# Designing a minibinder against a Coriobacteriaceae protein

The target is a 4Fe-4S Mo/W bis-MGD-type domain-containing protein from Coriobacteriaceae.

Target sequence: MADTQALQFHCTTCPSECLLDVVIEKDGDVTRVLSVHGNRCQRGAAFAEQETTCPMRILATTVPVTGGDQPLLPVRTKEAIPRALHMQAMELLRATQAVAPVRMGDVVVPDILDSGVDVVASLDIDCER

Starting binder: GESIDFDFEDDNGNMWLVVMERDDGSDEWTVTAEDPDGKIKTRTLTKEEAPDPAEAAYKAVDQ

This is the structural model for those sequences.
Amino acid sequence: MADTQALQFHCTTCPSECLLDVVIEKDGDVTRVLSVHGNRCQRGAAFAEQETTCPMRILATTVPVTGGDQPLLPVRTKEAIPRALHMQAMELLRATQAVAPVRMGDVVVPDILDSGVDVVASLDIDCER
Amino acid sequence: GESIDFDFEDDNGNMWLVVMERDDGSDEWTVTAEDPDGKIKTRTLTKEEAPDPAEAAYKAVDQ
């Protein structure tokens, strides 16, 4: 059965931050975009299609730190990865531990899940005194 | 203005959708985190307080 849904979200592809009104049709596992309104350029329409069919998001979390002046290190994927990978990425990151000292930008997990994207540190953590 | 949205998992395993918004010319981010049950936490942070999005999300959720 096909279902039609109306969605609203902000486009993040440019500084205009257009509010998009998007109508989709879901037919089983297949999603397609019927309409996009509010976009000022073709990038808004492409964003709506990607968001509804294969959403991409930066994933952020914390990992424990051994020997640091703080117990948890905020980390994130350097770029957006498919949201479909986030559960597996979280499972891997839950098993990941950092060792002080850490500098912001250090690669904590290279090429997570063969995504082509590194997970990087978001904070400097010095050794515990 | 600027807007960044991303997913954040806290150290309890809760998944939050985080949106950071800043008006043009402002040095402050409004950070809004929403969990799947609709619980919302909001915090205003300067770039000095949270120079990176993951740190901003951590501080907003951990309040």

Every structure and outcome here is a prediction, with no measured affinity behind it.

## The first strand and its loop

Q: In round 1, what does D11Q do in the loop after the binder's first strand?

A: It outperforms the starting design in silico. Aspartate only rests against target L72, while glutamine also hydrogen-bonds with target T62, including its backbone. The longer amide probably reaches partners that aspartate cannot. This variant becomes the current lead.

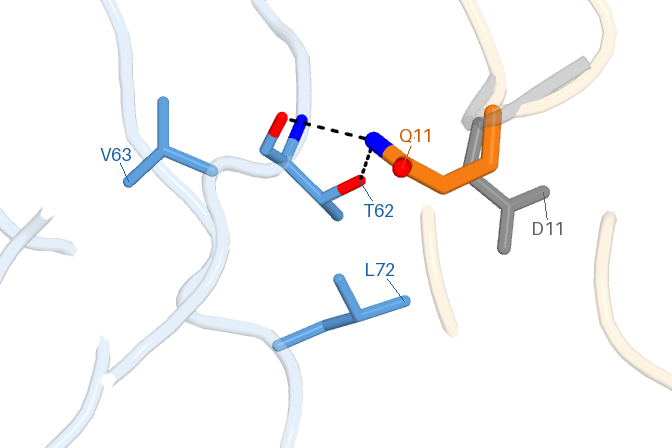
D11Q beside target T62, V63 and L72, with the old side chain gray, the new one orange and target residues blue. These views use one predicted model apiece and draw its polar contacts as dashes; the discussion ignores those that don't recur across predictions.

Q: How does D5G, on the first strand, fare in round 2?

A: It underperforms the current lead in silico and is dropped. The salt bridge to target R57 disappears, and the binder takes a different pose, with G5 making backbone hydrogen bonds to target A60 and T61. Glycine's flexibility may let the strand slip out of register.

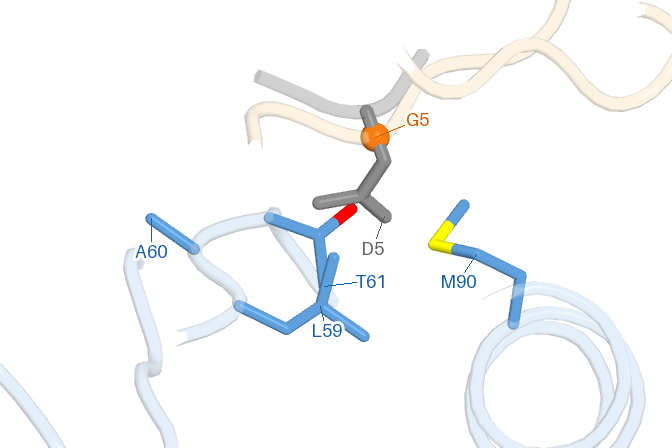
D5G near target L59, A60, T61 and M90, with the old binder overlaid on the new pose.

## The helix and the neighboring strand

Q: Round 3 combines F6Q in the strand, P51Y in a loop and A54E in the helix. What happens?

A: The variant underperforms badly in silico and is discarded. In the current lead, F6 lies against target I58 and A60, P51 against target M104, and A54 against target P74, V75 and R76. The variant cannot be placed reliably. Polar groups may suit these packing sites poorly, but no single change can be blamed.

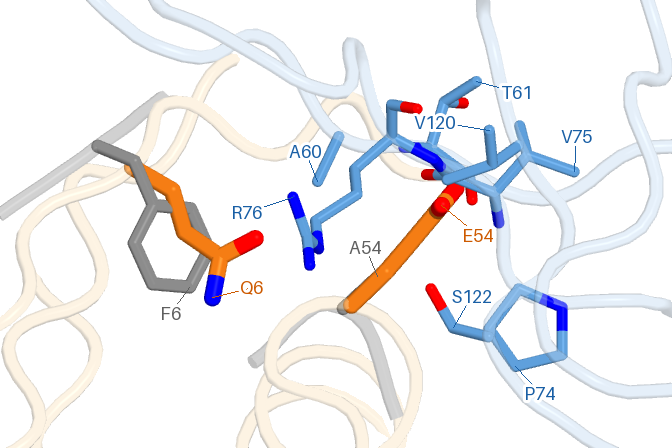
A54E and F6Q, overlaid on the earlier pose, near target A60, P74, V75 and R76.

Q: What comes of E55V, in the helix, in round 4?

A: It outperforms the current lead in silico by a wide margin and is carried forward. Valine keeps glutamate's contacts with target P74 and L123 and adds target S122, while binder D52 gains contact with target M104. A compact, nonpolar side chain probably suits the proline and leucine better than a charged one.

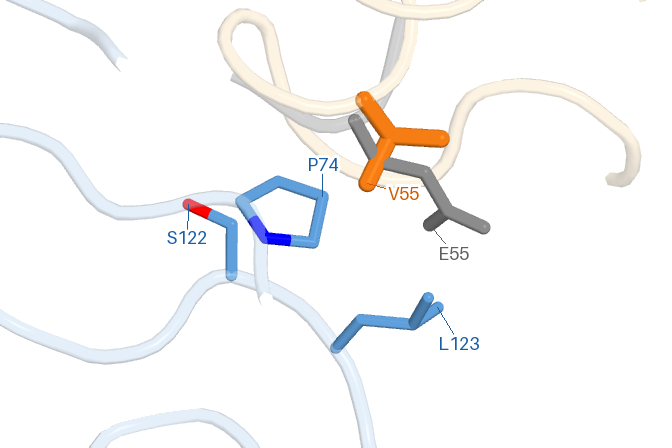
E55V with target P74, S122 and L123.

Q: How does the strand respond to F6S in round 5?

A: The variant underperforms in silico, so F6 stays. Phenylalanine covers target I58 and A60, whereas serine reaches only I58. Binder D5 also loses its salt bridge to target R57, and binder Y58 leaves target L72. Serine is plausibly too small and polar for this hydrophobic spot.

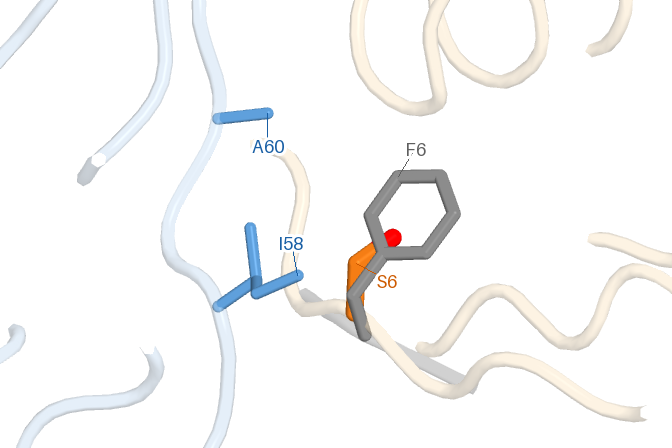
F6S with target I58 and A60.

Q: Round 6 makes the helix change Y58W. How does it compare?

A: It roughly matches the current lead in silico and is not kept. Tryptophan retains tyrosine's contacts with target T62 and L72 and extends to target P74. The larger ring apparently fits, but its extra contact brings no evident benefit.

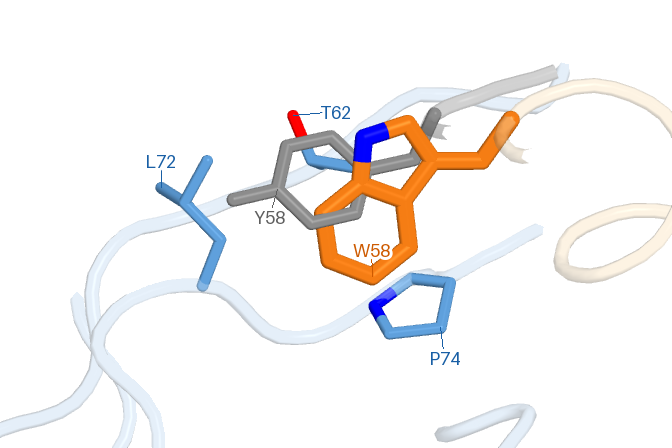
Y58W with target T62, L72 and P74.

Q: What does D52S, just before the helix, do in round 7?

A: It falls far below the current lead in silico, so D52 remains. Aspartate forms a salt bridge with target R76, hydrogen-bonds to target S122 and touches target M104. With serine, no dependable pose emerges. The negative charge likely anchors this end of the helix in a way a short, neutral side chain cannot.

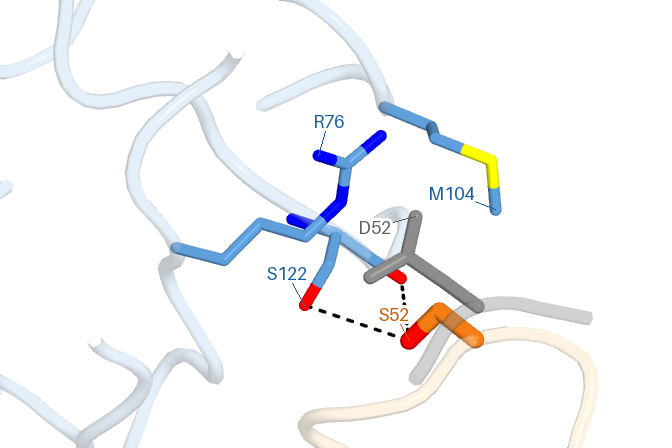
D52S with target R76, M104 and S122.

Q: Where does the strand change F6I land in round 8?

A: It is about level in silico, and F6 is retained. Isoleucine only grazes target I58 and A60. As with serine, binder D5 loses its salt bridge and binder Y58 its contact with target L72, so those losses hardly explain round 5. Hydrophobic character at binder position 6 may matter more than close packing.

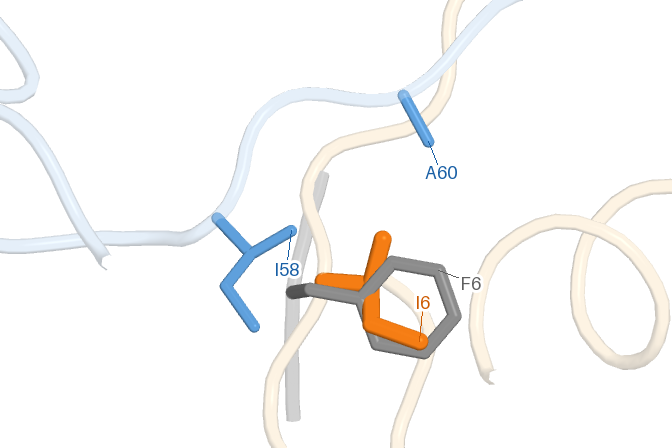
F6I with target I58 and A60.

Q: Round 9 brings F6D, D7T and Q11F to the strand and its loop. What is the result?

A: The combination underperforms heavily in silico and is set aside. In the current lead, D7 pairs with the backbone of target I58 and A60, forms a salt bridge with target R83 and hydrogen-bonds to target H86. The variant has no trustworthy pose. A charge in F6's hydrophobic spot, or the loss of Q11's amide, could contribute, but the effects cannot be separated.

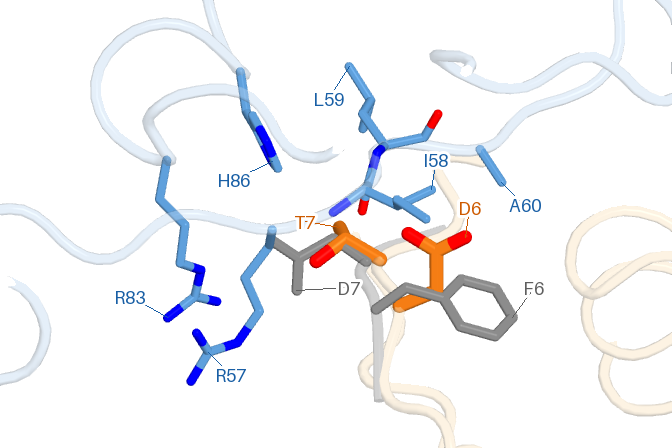
D7T and F6D, overlaid on the earlier pose, near target I58, A60, R83 and H86.

Q: How does the helix take A54L in round 10?

A: The design underperforms sharply in silico, and alanine stays. Its methyl group nestles against target P74 and R76, whereas the leucine variant finds no convincing placement. There is probably too little room for the larger side chain.

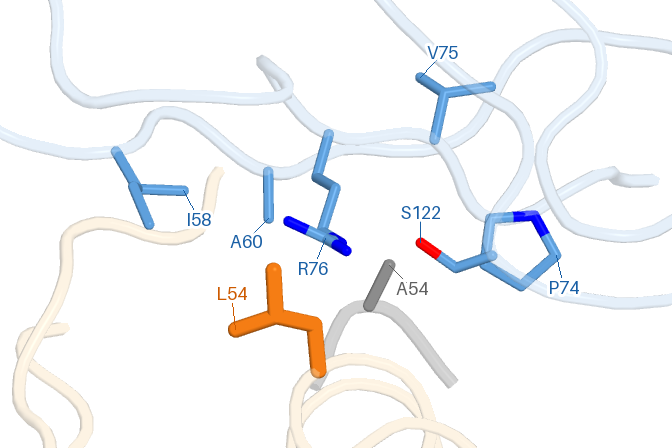
A54L among target I58, A60, P74, V75, R76 and S122.

## Along the paired strands and across to the helix

Q: What follows from F8H, E9Y and Q11R, in the strand and its loop, in round 11?

A: Together they outperform the current lead in silico, and all three are carried forward. Y9 keeps glutamate's backbone hydrogen bonds to target A60 and T61 and its contact with target M90. It trades a salt bridge with target R94 for packing against target L59 and H86 and a hydrogen bond to that histidine.

H8 still touches target T61 but gives up target A60 and T62. R11 keeps target L72 and the bond to the backbone of target T62, losing glutamine's other bond there. Tyrosine's broader fit may drive the gain, though no variant isolates it.

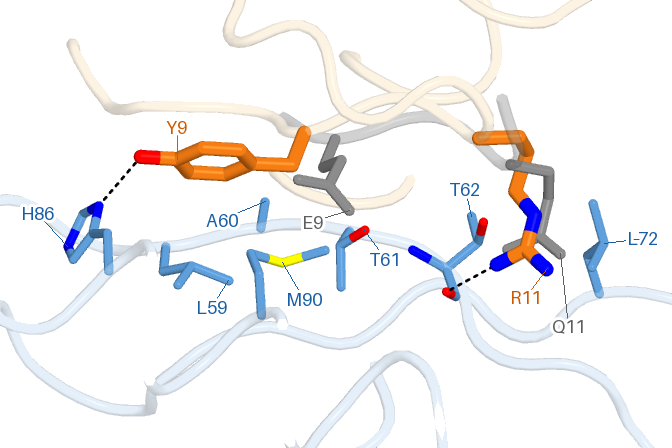
E9Y and Q11R with target L59, T62, L72, H86 and M90.

Q: Round 12 tries A54E alone in the helix. How does it do?

A: In silico it underperforms by a large margin and is dropped. Glutamate gains a salt bridge to target R76 and touches target A60, but leaves target P74. Meanwhile, binder D52 loses its packing against target R76 and its hydrogen bond to target S122. As with leucine, bulk seems the likely problem, and a new salt bridge does not compensate.

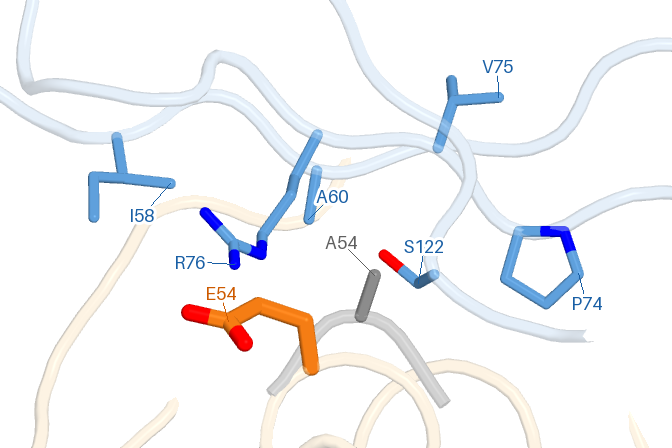
A54E near target A60, P74, R76 and S122.

Q: In round 13, what do D7Q and Y9N do together with L17Y on the second strand?

A: They leave performance in silico about unchanged and are not adopted. Q7 preserves the backbone pairing but loses the salt bridge to target R83 and the hydrogen bond to target H86. N9 gives up target L59 and H86 while hydrogen-bonding to target R94. Binder position 17 stays peripheral, brushing target R57 instead of R83. The intact backbone pairing may explain this tolerance.

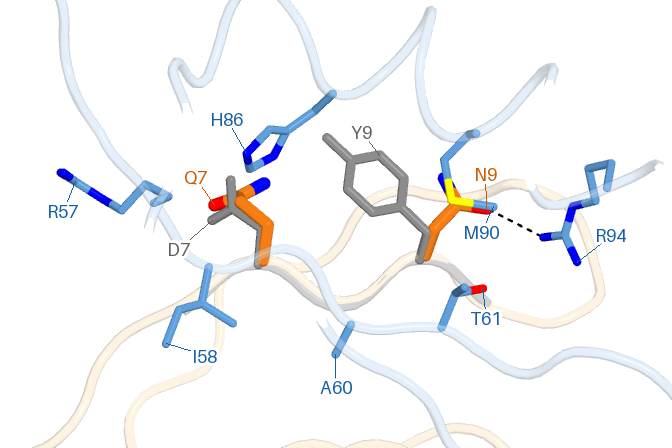
D7Q and Y9N with target R57, I58, A60, T61, H86, M90 and R94.

Q: How do D5Q and D7L in the strand, plus Y58W in the helix, compare in round 14?

A: They roughly tie with the current lead in silico, which stays in place. D5 by now only skims target R57, and Q5 has no lasting contact. L7 keeps the backbone pairing and replaces polar bonds to target R83 and H86 with packing alone, perhaps an even exchange. W58 touches target T62 and P74 but loses target L72.

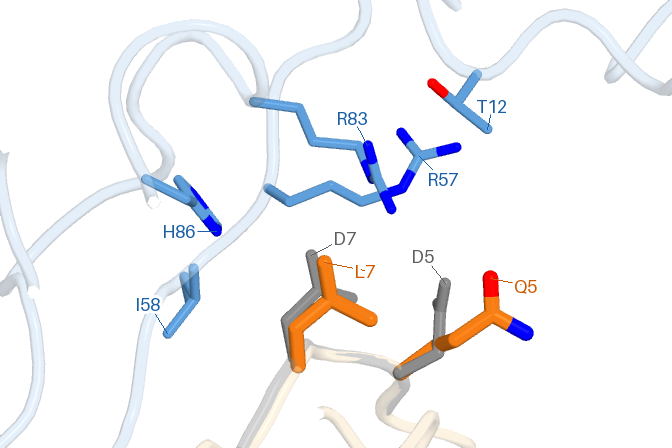
D7L and D5Q with target T12, R57, I58, R83 and H86.

Q: What is the effect of the loop change R11I in round 15?

A: It performs about equally in silico, and R11 is kept. Arginine hydrogen-bonds to the backbone of target T62 and leans on target L72, while isoleucine scarcely meets either. The contacts do not explain why this costs so little.

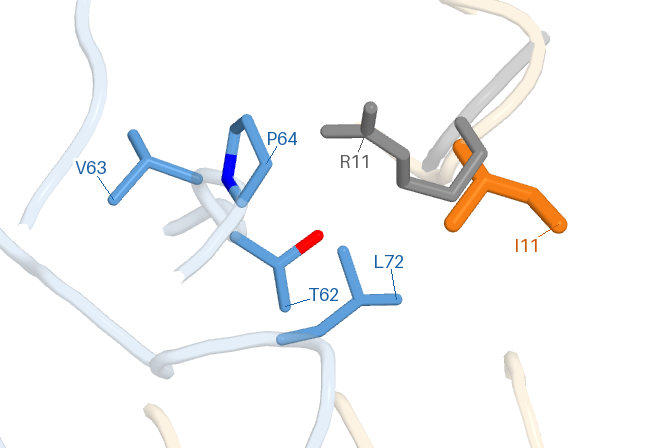
R11I with target T62, V63, P64 and L72.

Q: Round 16 joins D5Y and Y9M in the strand with Y58F in the helix. What is the outcome?

A: The variant underperforms the current lead in silico and is not kept. Y5 reaches target T12, and F58 retains tyrosine's packing partners. M9 holds the backbone bonds and target M90 but loses target L59 and H86. That loss may matter, although N9 shared it in round 13 without a net penalty, so the cause remains uncertain.

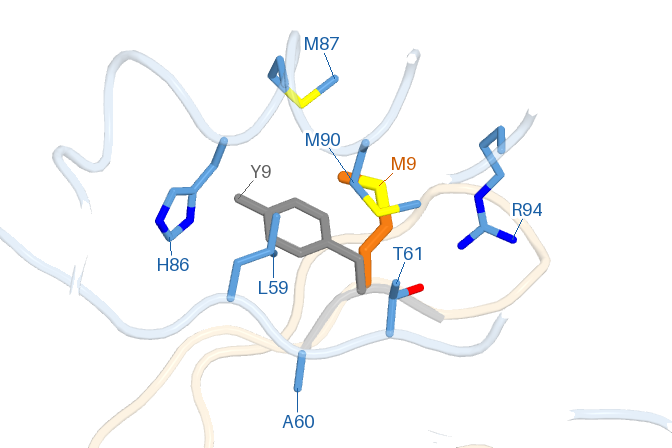
Y9M near target L59, A60, T61, H86 and M90.

## The whole interface

The best design comes from round 11 and far outperforms the start in silico. It carries F8H, E9Y, D11R (by way of glutamine) and E55V.

Final sequence: GESIDFDHYDRNGNMWLVVMERDDGSDEWTVTAEDPDGKIKTRTLTKEEAPDPAVAAYKAVDQ

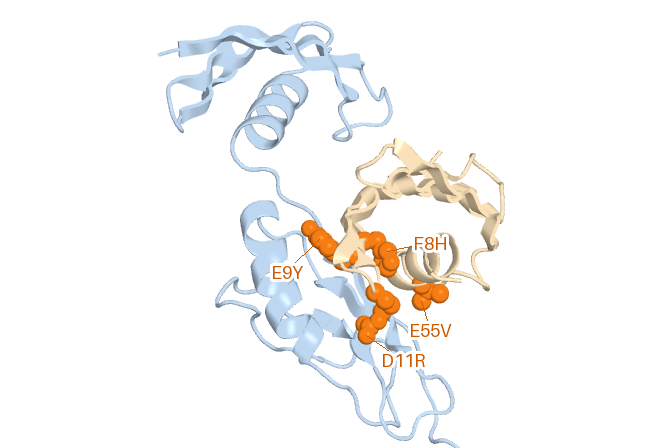
The final complex, with the target pale blue, the binder pale orange and side chains that differ from the start as orange spheres.

The predictions favor a binder strand whose positions 7 and 9 make backbone hydrogen bonds along target I58, A60 and T61. Their side chains have some latitude: the best design uses D7 and Y9, but glutamine or leucine at 7 and asparagine at 9 are tolerated in combinations. Binder position 6 prefers a hydrophobic residue. At binder position 11, glutamine outperforms aspartate, while arginine and isoleucine are comparable to each other.

Around the binder's helix, the predictions favor aspartate at 52 facing target R76, a small alanine at 54, and nonpolar valine at 55 against target P74 and L123. Tyrosine and tryptophan serve similarly at binder position 58. For predicted binding, the choices to avoid in the binder are glycine at 5, polar residues at 6, serine at 52, bulky residues at 54 and glutamate at 55.